Changes to a minibinder against a Paenibacillaceae helix-turn-helix transcriptional regulator

Target, the regulator: MLGHVLIPENIGSTGSPDALTHAEREVLQLLAKEKTNKEIALELAISQRTVEYHLASINQKLGVKTRIGAIVKGFELGLLF

Starting binder, 66 residues: SEREALKGLIAFFKLLKRFRETGEVDLEDLERHREHIKKYGPVFGEHYPRLLRMAERAIEKARRLA

In silico complex, binder last:
């Protein structure tokens, strides 16, 4: 893997993140833009409780427990740009 | 703080993406991000070793291109 020194590249359609829904992808992208749960809720026109539900689902699907973990996995898996 | 750690992490990944796409990077920027990763190591927890390794490999590659 050369040039592999930069970013883990096994991503997109590979392994781990089989099923982030469109809503979950939108939430993850906004999280990576440093949006709070309240700001995400406002931008997507949903409740904060729904945002929290999506975040819990993202965490479960990515195998992480924290916001930082979700961001790290998102970049590693090519779900964030 | 956790907010500062996250902010720097996001900037680091965007820098790596740009480096991968263009082949060009400011070595001092990479070194600054490595120090940020070290500073917030406790916040990154289990992710710290991999994040540090990514930064060090990027620095190594950038030095070869210089």
């Amino acid at each position: 893997m050369l040039g592999h020194v930069l970013i883990p590249e096994n991503i997109g359609s590979t392994g781990s993140p089989d099923a982030l829904t469109h809503a979950e992808r939108e939430v993850l992208q906004l999280l990576a833009k440093e949006k709070t749960n309240k700001e995400i809720a406002l931008e997507l026109a949903i409740s904060q409780r729904t945002v929290e539900y999506h975040l819990a689902s993202i965490n479960q699907k990515l195998g992480v427990k924290t916001r930082i973990g979700a961001i790290v996995k998102g970049f590693e898996l090519g779900l964030l740009f | 703080s956790e907010r500062e750690a996250l902010k720097g992490l996001i900037a680091f990944f965007k820098l790596l993406k740009r480096f991968r796409e263009t082949g060009e990077v400011d070595l001092e920027d990479l070194e600054r991000h490595r120090e940020h990763i070290k500073k917030y190591g406790p916040v990154f927890g289990e992710h710290y070793p991999r994040l540090l390794r990514m930064a060090e490999r990027a620095i190594e590659k950038a030095r070869r291109l210089a």

The site was a largely helical surface of the target, with a hydrophobic patch of A32, I68, G69, I71, V72 and F75 bordered by E34, E76 and the terminal F81. The binder laid its first helix across this patch through E2, L6, K7, I10, F13 and K17, supported by F44 from its second helix and H47 and R50 from its third. All structures and binding effects described here were computed, and none was measured. Each design was made from the best sequence so far, the parent sequence, and compared with it.

1. F13W/R50Q underperformed the starting sequence in silico. The tryptophan lay against target F75 as the phenylalanine had, while the glutamine reduced a salt bridge with target E76 to a hydrogen bond. The binder also shifted, and its K17 left target F81. The bulkier ring may have displaced the helix, but the two effects could not be separated.

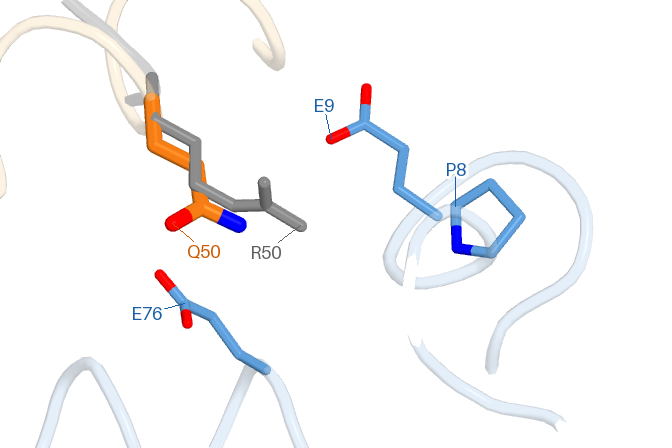
R50Q beside target P8, E9 and E76, with the old side chain gray, the new one orange and target residues blue. Throughout, dashed lines are the polar contacts of just the one model drawn; some don't hold up in repeat predictions, and the text doesn't count them.

2. With F13Y/M54V, computed binding stayed about level, and the parent sequence was kept. Tyrosine preserved the contact with target F75, and position 54 in the binder's third helix had no lasting contact with the target as either residue. Binder L51 gained target V72 while binder I10 lost target F75, perhaps an even trade.

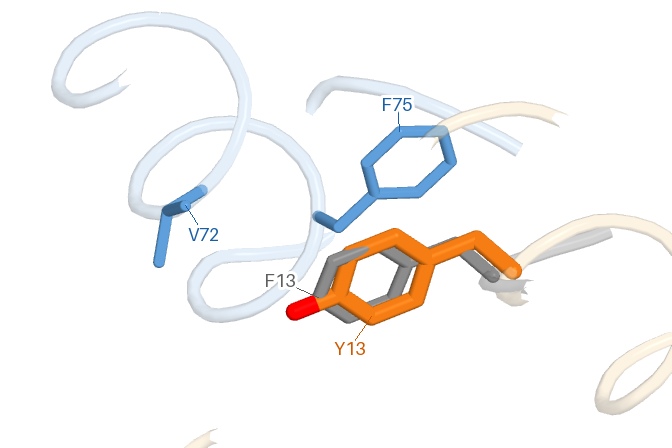
F13Y with target V72 and F75.

3. K14R/K17Q raised computed binding and became the parent sequence. Binder K14 had only grazed target F81, whereas arginine lay against it and hydrogen-bonded to its backbone. Glutamine at 17 largely gave up the lysine's contact with that residue, and the binder repositioned. The hold on the target's terminus thus moved to position 14, where arginine's reach and hydrogen-bond donors probably served it better.

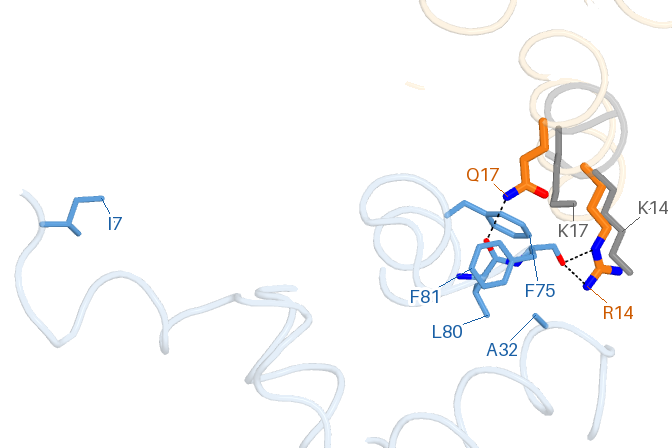
K14R and K17Q near target A32, F75, L80 and F81.

4. F13Y/R14F lowered computed binding. Phenylalanine at 14 still met target F81 but could not donate the hydrogen bond to its backbone, and tyrosine at 13 kept target F75 while losing V72. Since F13Y had been tolerated in design 2, the missing hydrogen bond seemed the likelier cause, although the binder had shifted since then.

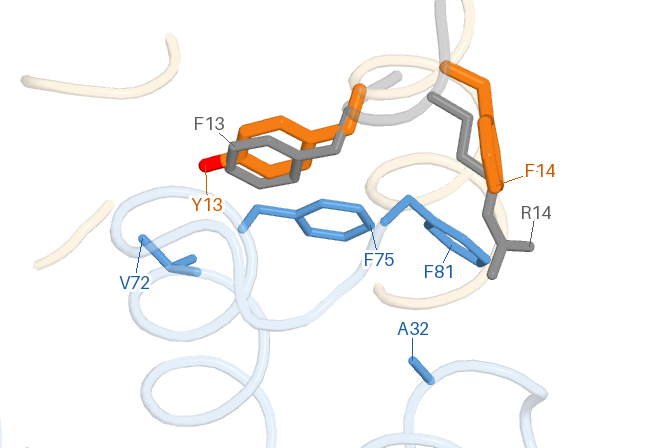
F13Y and R14F among target A32, V72, F75 and F81.

5. K7A/L9R underperformed the parent sequence by a wide margin in silico. Binder K7 had rested on target E34, and binder L9 on target I68. The new complex could not be modelled reliably, so its contacts offered no explanation. Removing a positive charge beside a glutamate and introducing one beside a hydrophobic patch were both plausible liabilities.

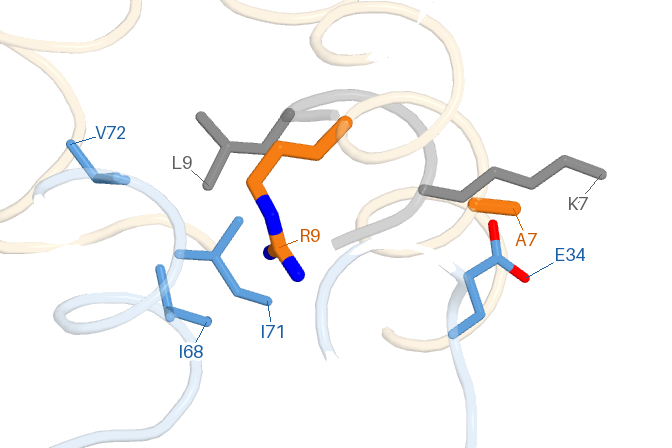
K7A and L9R with target E34, I68, I71 and V72.

6. I10V/F13L outperformed the parent sequence in silico, and both changes were carried forward. Valine retained target A32 and F75, while leucine reached target I71 as well as V72 and F75. Binder R3 gained contact with target E34 and a salt bridge to E39, and binder H47 a hydrogen bond to target T66, though some packing on target I68 and G69 was lost. The smaller side chains may together have let the helix settle more snugly.

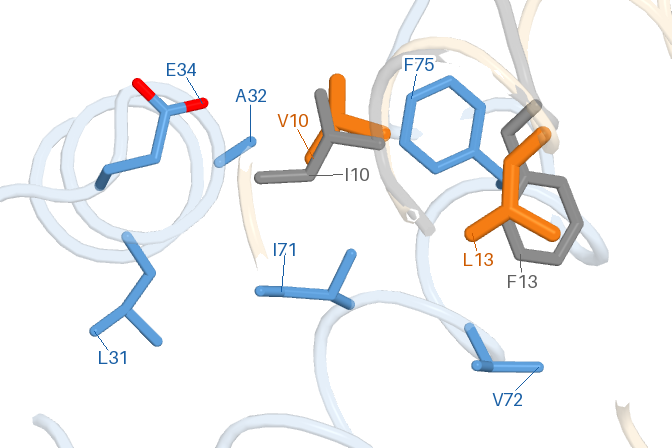
I10V and F13L against target A32, I71, V72 and F75.

7. R50K/L51I made little difference to computed binding and was not kept. Lysine maintained the salt bridge to target E76, as one would expect of a like charge. Isoleucine sat more firmly on target V72 than leucine had, and binder L6 picked up target R67, but the added packing brought no evident benefit.

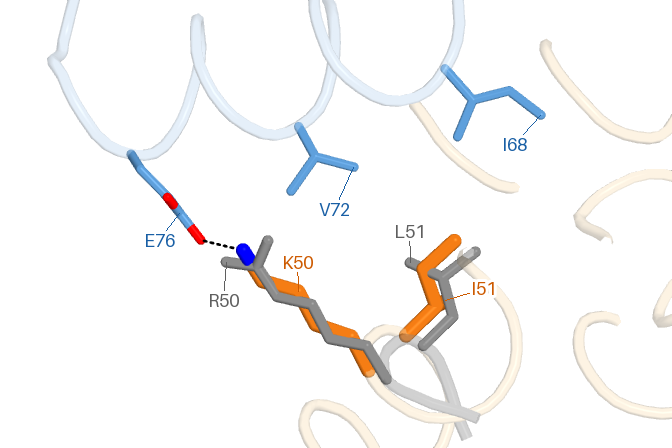
R50K and L51I near target I68, V72 and E76.

8. L6I/V43L performed about as well as the parent sequence in silico and did not replace it. Isoleucine at 6 turned glancing contacts with target E34, I68 and I71 into real packing, and binder F44 returned to target I68. Position 43 only brushed that same residue before and after. Again, closer contact did not translate into a predicted gain.

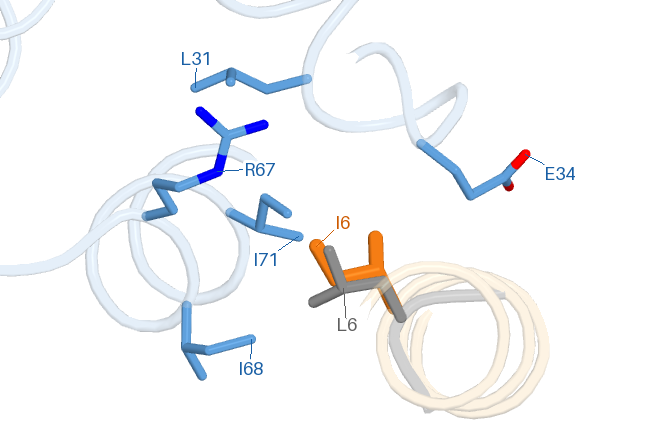
L6I surrounded by target L31, E34, R67, I68 and I71.

9. With L6P/K7A, computed binding went down. Proline contacted only target I68, alanine scarcely reached target E34, and binder R3 lost both its packing on E34 and its hydrogen bond to that residue's backbone. Proline could have distorted the first helix, and shortening the lysine could have loosened its hold on the acidic loop.

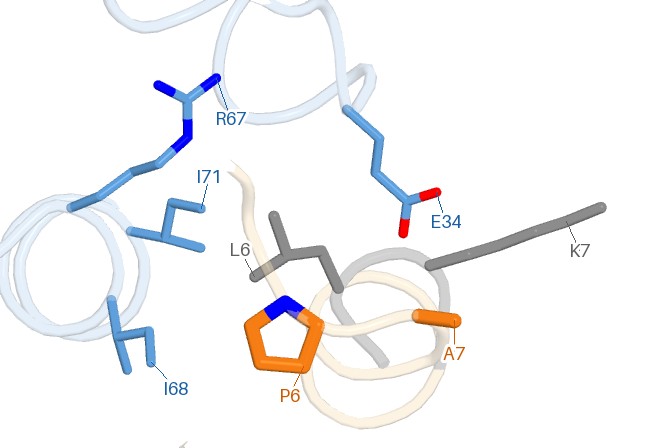
L6P and K7A with target E34, R67, I68 and I71.

10. K7H/L9I sent computed binding sharply down. Histidine still lay on target E34, but binder R3 no longer did, and isoleucine at 9 lost the leucine's faint contact with target I68, which binder F44 regained. These small differences hardly explained so large a drop. Histidine is mostly neutral, so the loss of charge beside the glutamate may have contributed.

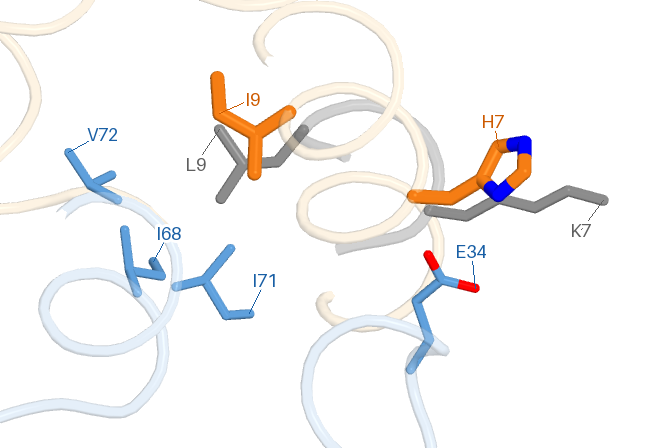
K7H and L9I beside target E34, I68, I71 and V72.

11. V10N/R50L heavily underperformed in silico. Asparagine traded the valine's packing on target A32 and F75 for a hydrogen bond to the A32 backbone and contact with E34. Leucine at 50 abolished the salt bridge to target E76, while binder R3 let go of target E34 and binder L13 of target V72. Burying a polar amide in the hydrophobic patch probably cost more than its hydrogen bond repaid, though either change could have contributed.

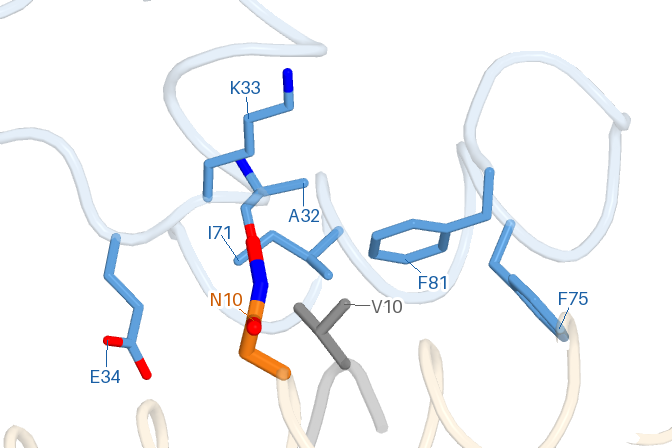
V10N near target A32, E34, I71 and F75.

12. R14Q/R50Q left computed binding essentially unchanged, and the parent sequence stood. Glutamine at 14 stopped packing against target F81 but kept the hydrogen bond to its backbone and the contact with target F75. Glutamine at 50 lost the salt bridge to target E76. This suggested that the bridge was dispensable, and pointed toward the asparagine as the main problem in design 11.

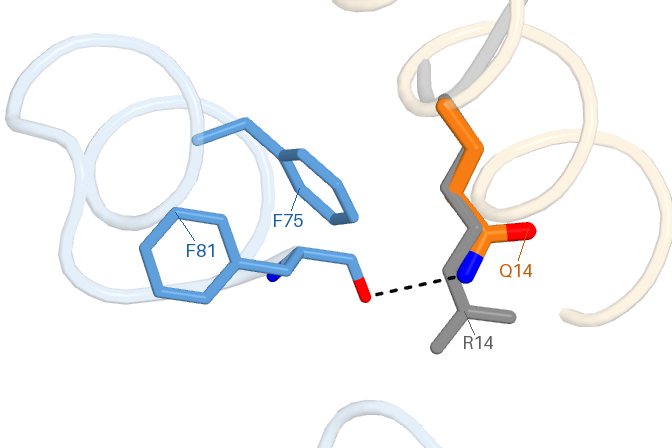
R14Q with target F75 and F81.

13. For L13F/L51V, computed binding fell steeply. The restored phenylalanine touched target V72 and F75 but not I71, and position 51 remained at the fringe of target V72. Despite new packing elsewhere, binder R3 lost its polar links to target E34 and E39, and binder H47 its hydrogen bond to target T66. This largely undid the gains of design 6, suggesting that the ring altered how the binder sat.

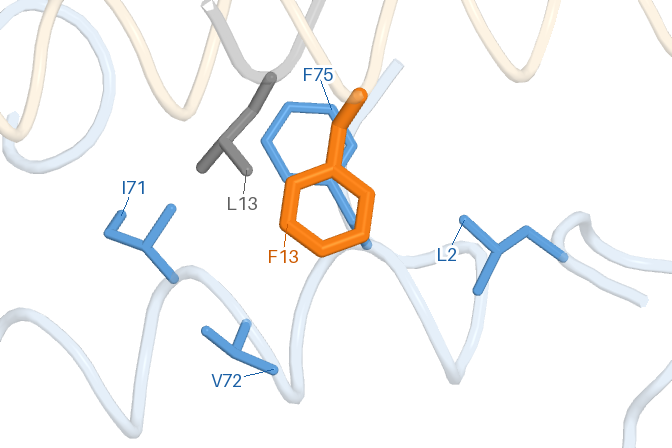
L13F among target L2, I71, V72 and F75.

14. L9F/E46Q also greatly underperformed the parent sequence in silico. Leucine at 9 had skimmed target I68, whereas phenylalanine settled on target V72. Binder L13 lost its own contact there, and binder R3 its packing on target E34. Position 46, in a binder loop, stayed marginal to target T66, so crowding by the new ring was the more plausible cause.

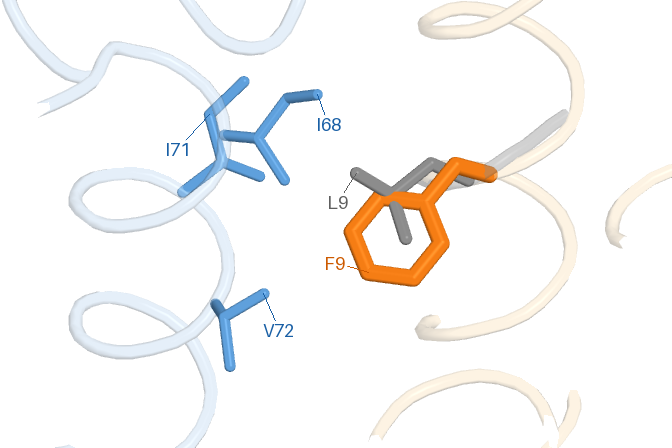
L9F beside target I68, I71 and V72.

15. With L6I/K7R, computed binding went up, and the pair entered the parent sequence. Isoleucine packed against target E34, I68 and I71, and binder F44 regained target I68, just as in design 8, where computed binding had not moved. The new feature was a salt bridge from arginine at 7 to target E34, on which lysine had merely rested. Arginine therefore probably supplied the gain, alone or together with isoleucine.

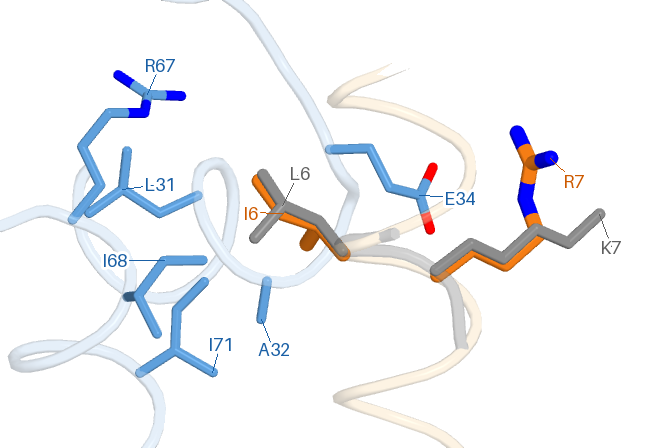
L6I and K7R with target E34, R67, I68 and I71.

16. R20K/F44L roughly matched the parent sequence in silico and was not adopted. Neither residue at binder position 20 engaged the target consistently. Leucine at 44 only just reached target I68, where phenylalanine had packed, and binder I6 lost that contact too. This part of the interface apparently tolerated some slack.

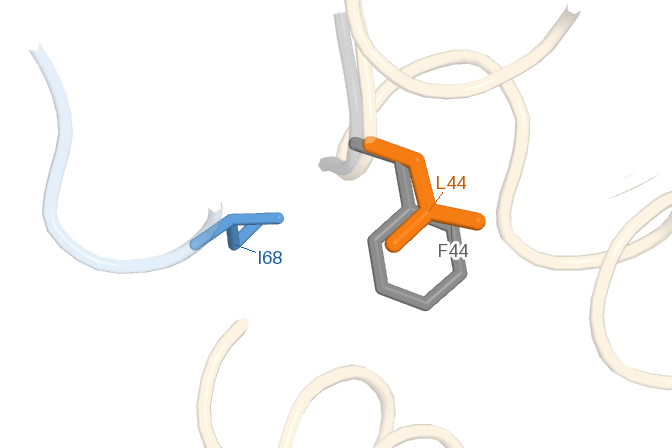
F44L next to target I68.

17. R7P/L13M brought computed binding far down. Proline stayed against target E34 but could form no salt bridge, and binder R3 lost its packing and backbone hydrogen bond there. Methionine kept the leucine's contacts with target V72 and F75. The proline was thus the stronger suspect, since it removed both a charge and a backbone amide hydrogen from the helix.

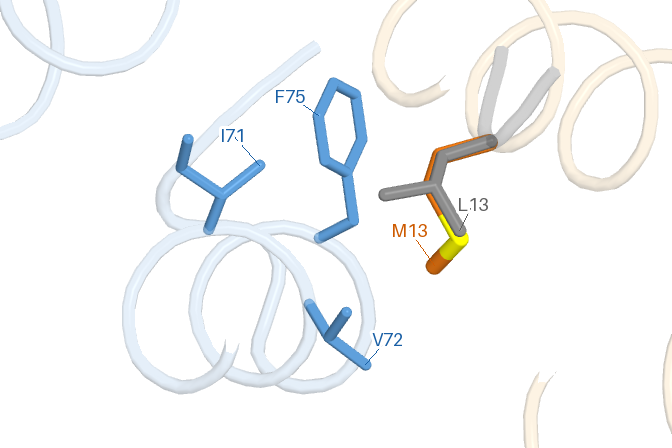
L13M with target I71, V72 and F75.

The best sequence overall was design 15, which carried L6I/K7R/I10V/F13L/K14R/K17Q. It far outperformed the starting binder in silico, and its interface was predicted with confidence.

Final binder: SEREAIRGLVAFLRLLQRFRETGEVDLEDLERHREHIKKYGPVFGEHYPRLLRMAERAIEKARRLA

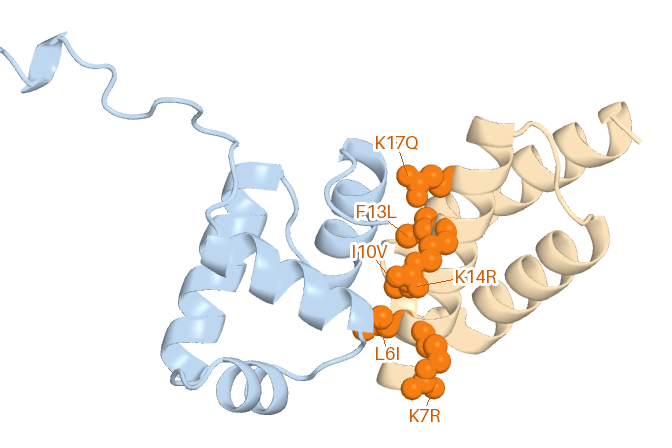
The whole final complex, with the target pale blue, the binder pale orange and side chains that differ from the start as orange spheres.

Against this target, the predictions favored a first helix with an aliphatic center and polar anchors at either end. In the center, binder I6, L9, V10 and L13 covered target A32, I68, I71, V72 and F75, with valine at 10 and leucine at 13 preferred as a pair over larger residues. At one end, binder R3 and R7 supplied positive charge to target E39 and E34, and R3 also held the E34 backbone. At the other, position 14 was best served by a long hydrogen-bond donor, arginine or glutamine, reaching the backbone of target F81. Binder H47 added a hydrogen bond to target T66, while the ring at 44 and the salt bridge from 50 appeared optional.

The predictions disfavored designs with proline at 6 or 7, an uncharged residue at 7, a replacement for leucine at 9, a polar residue at 10, or an aromatic ring at 13 or 14. Because the changes came in pairs, each of these single-position preferences remained an inference.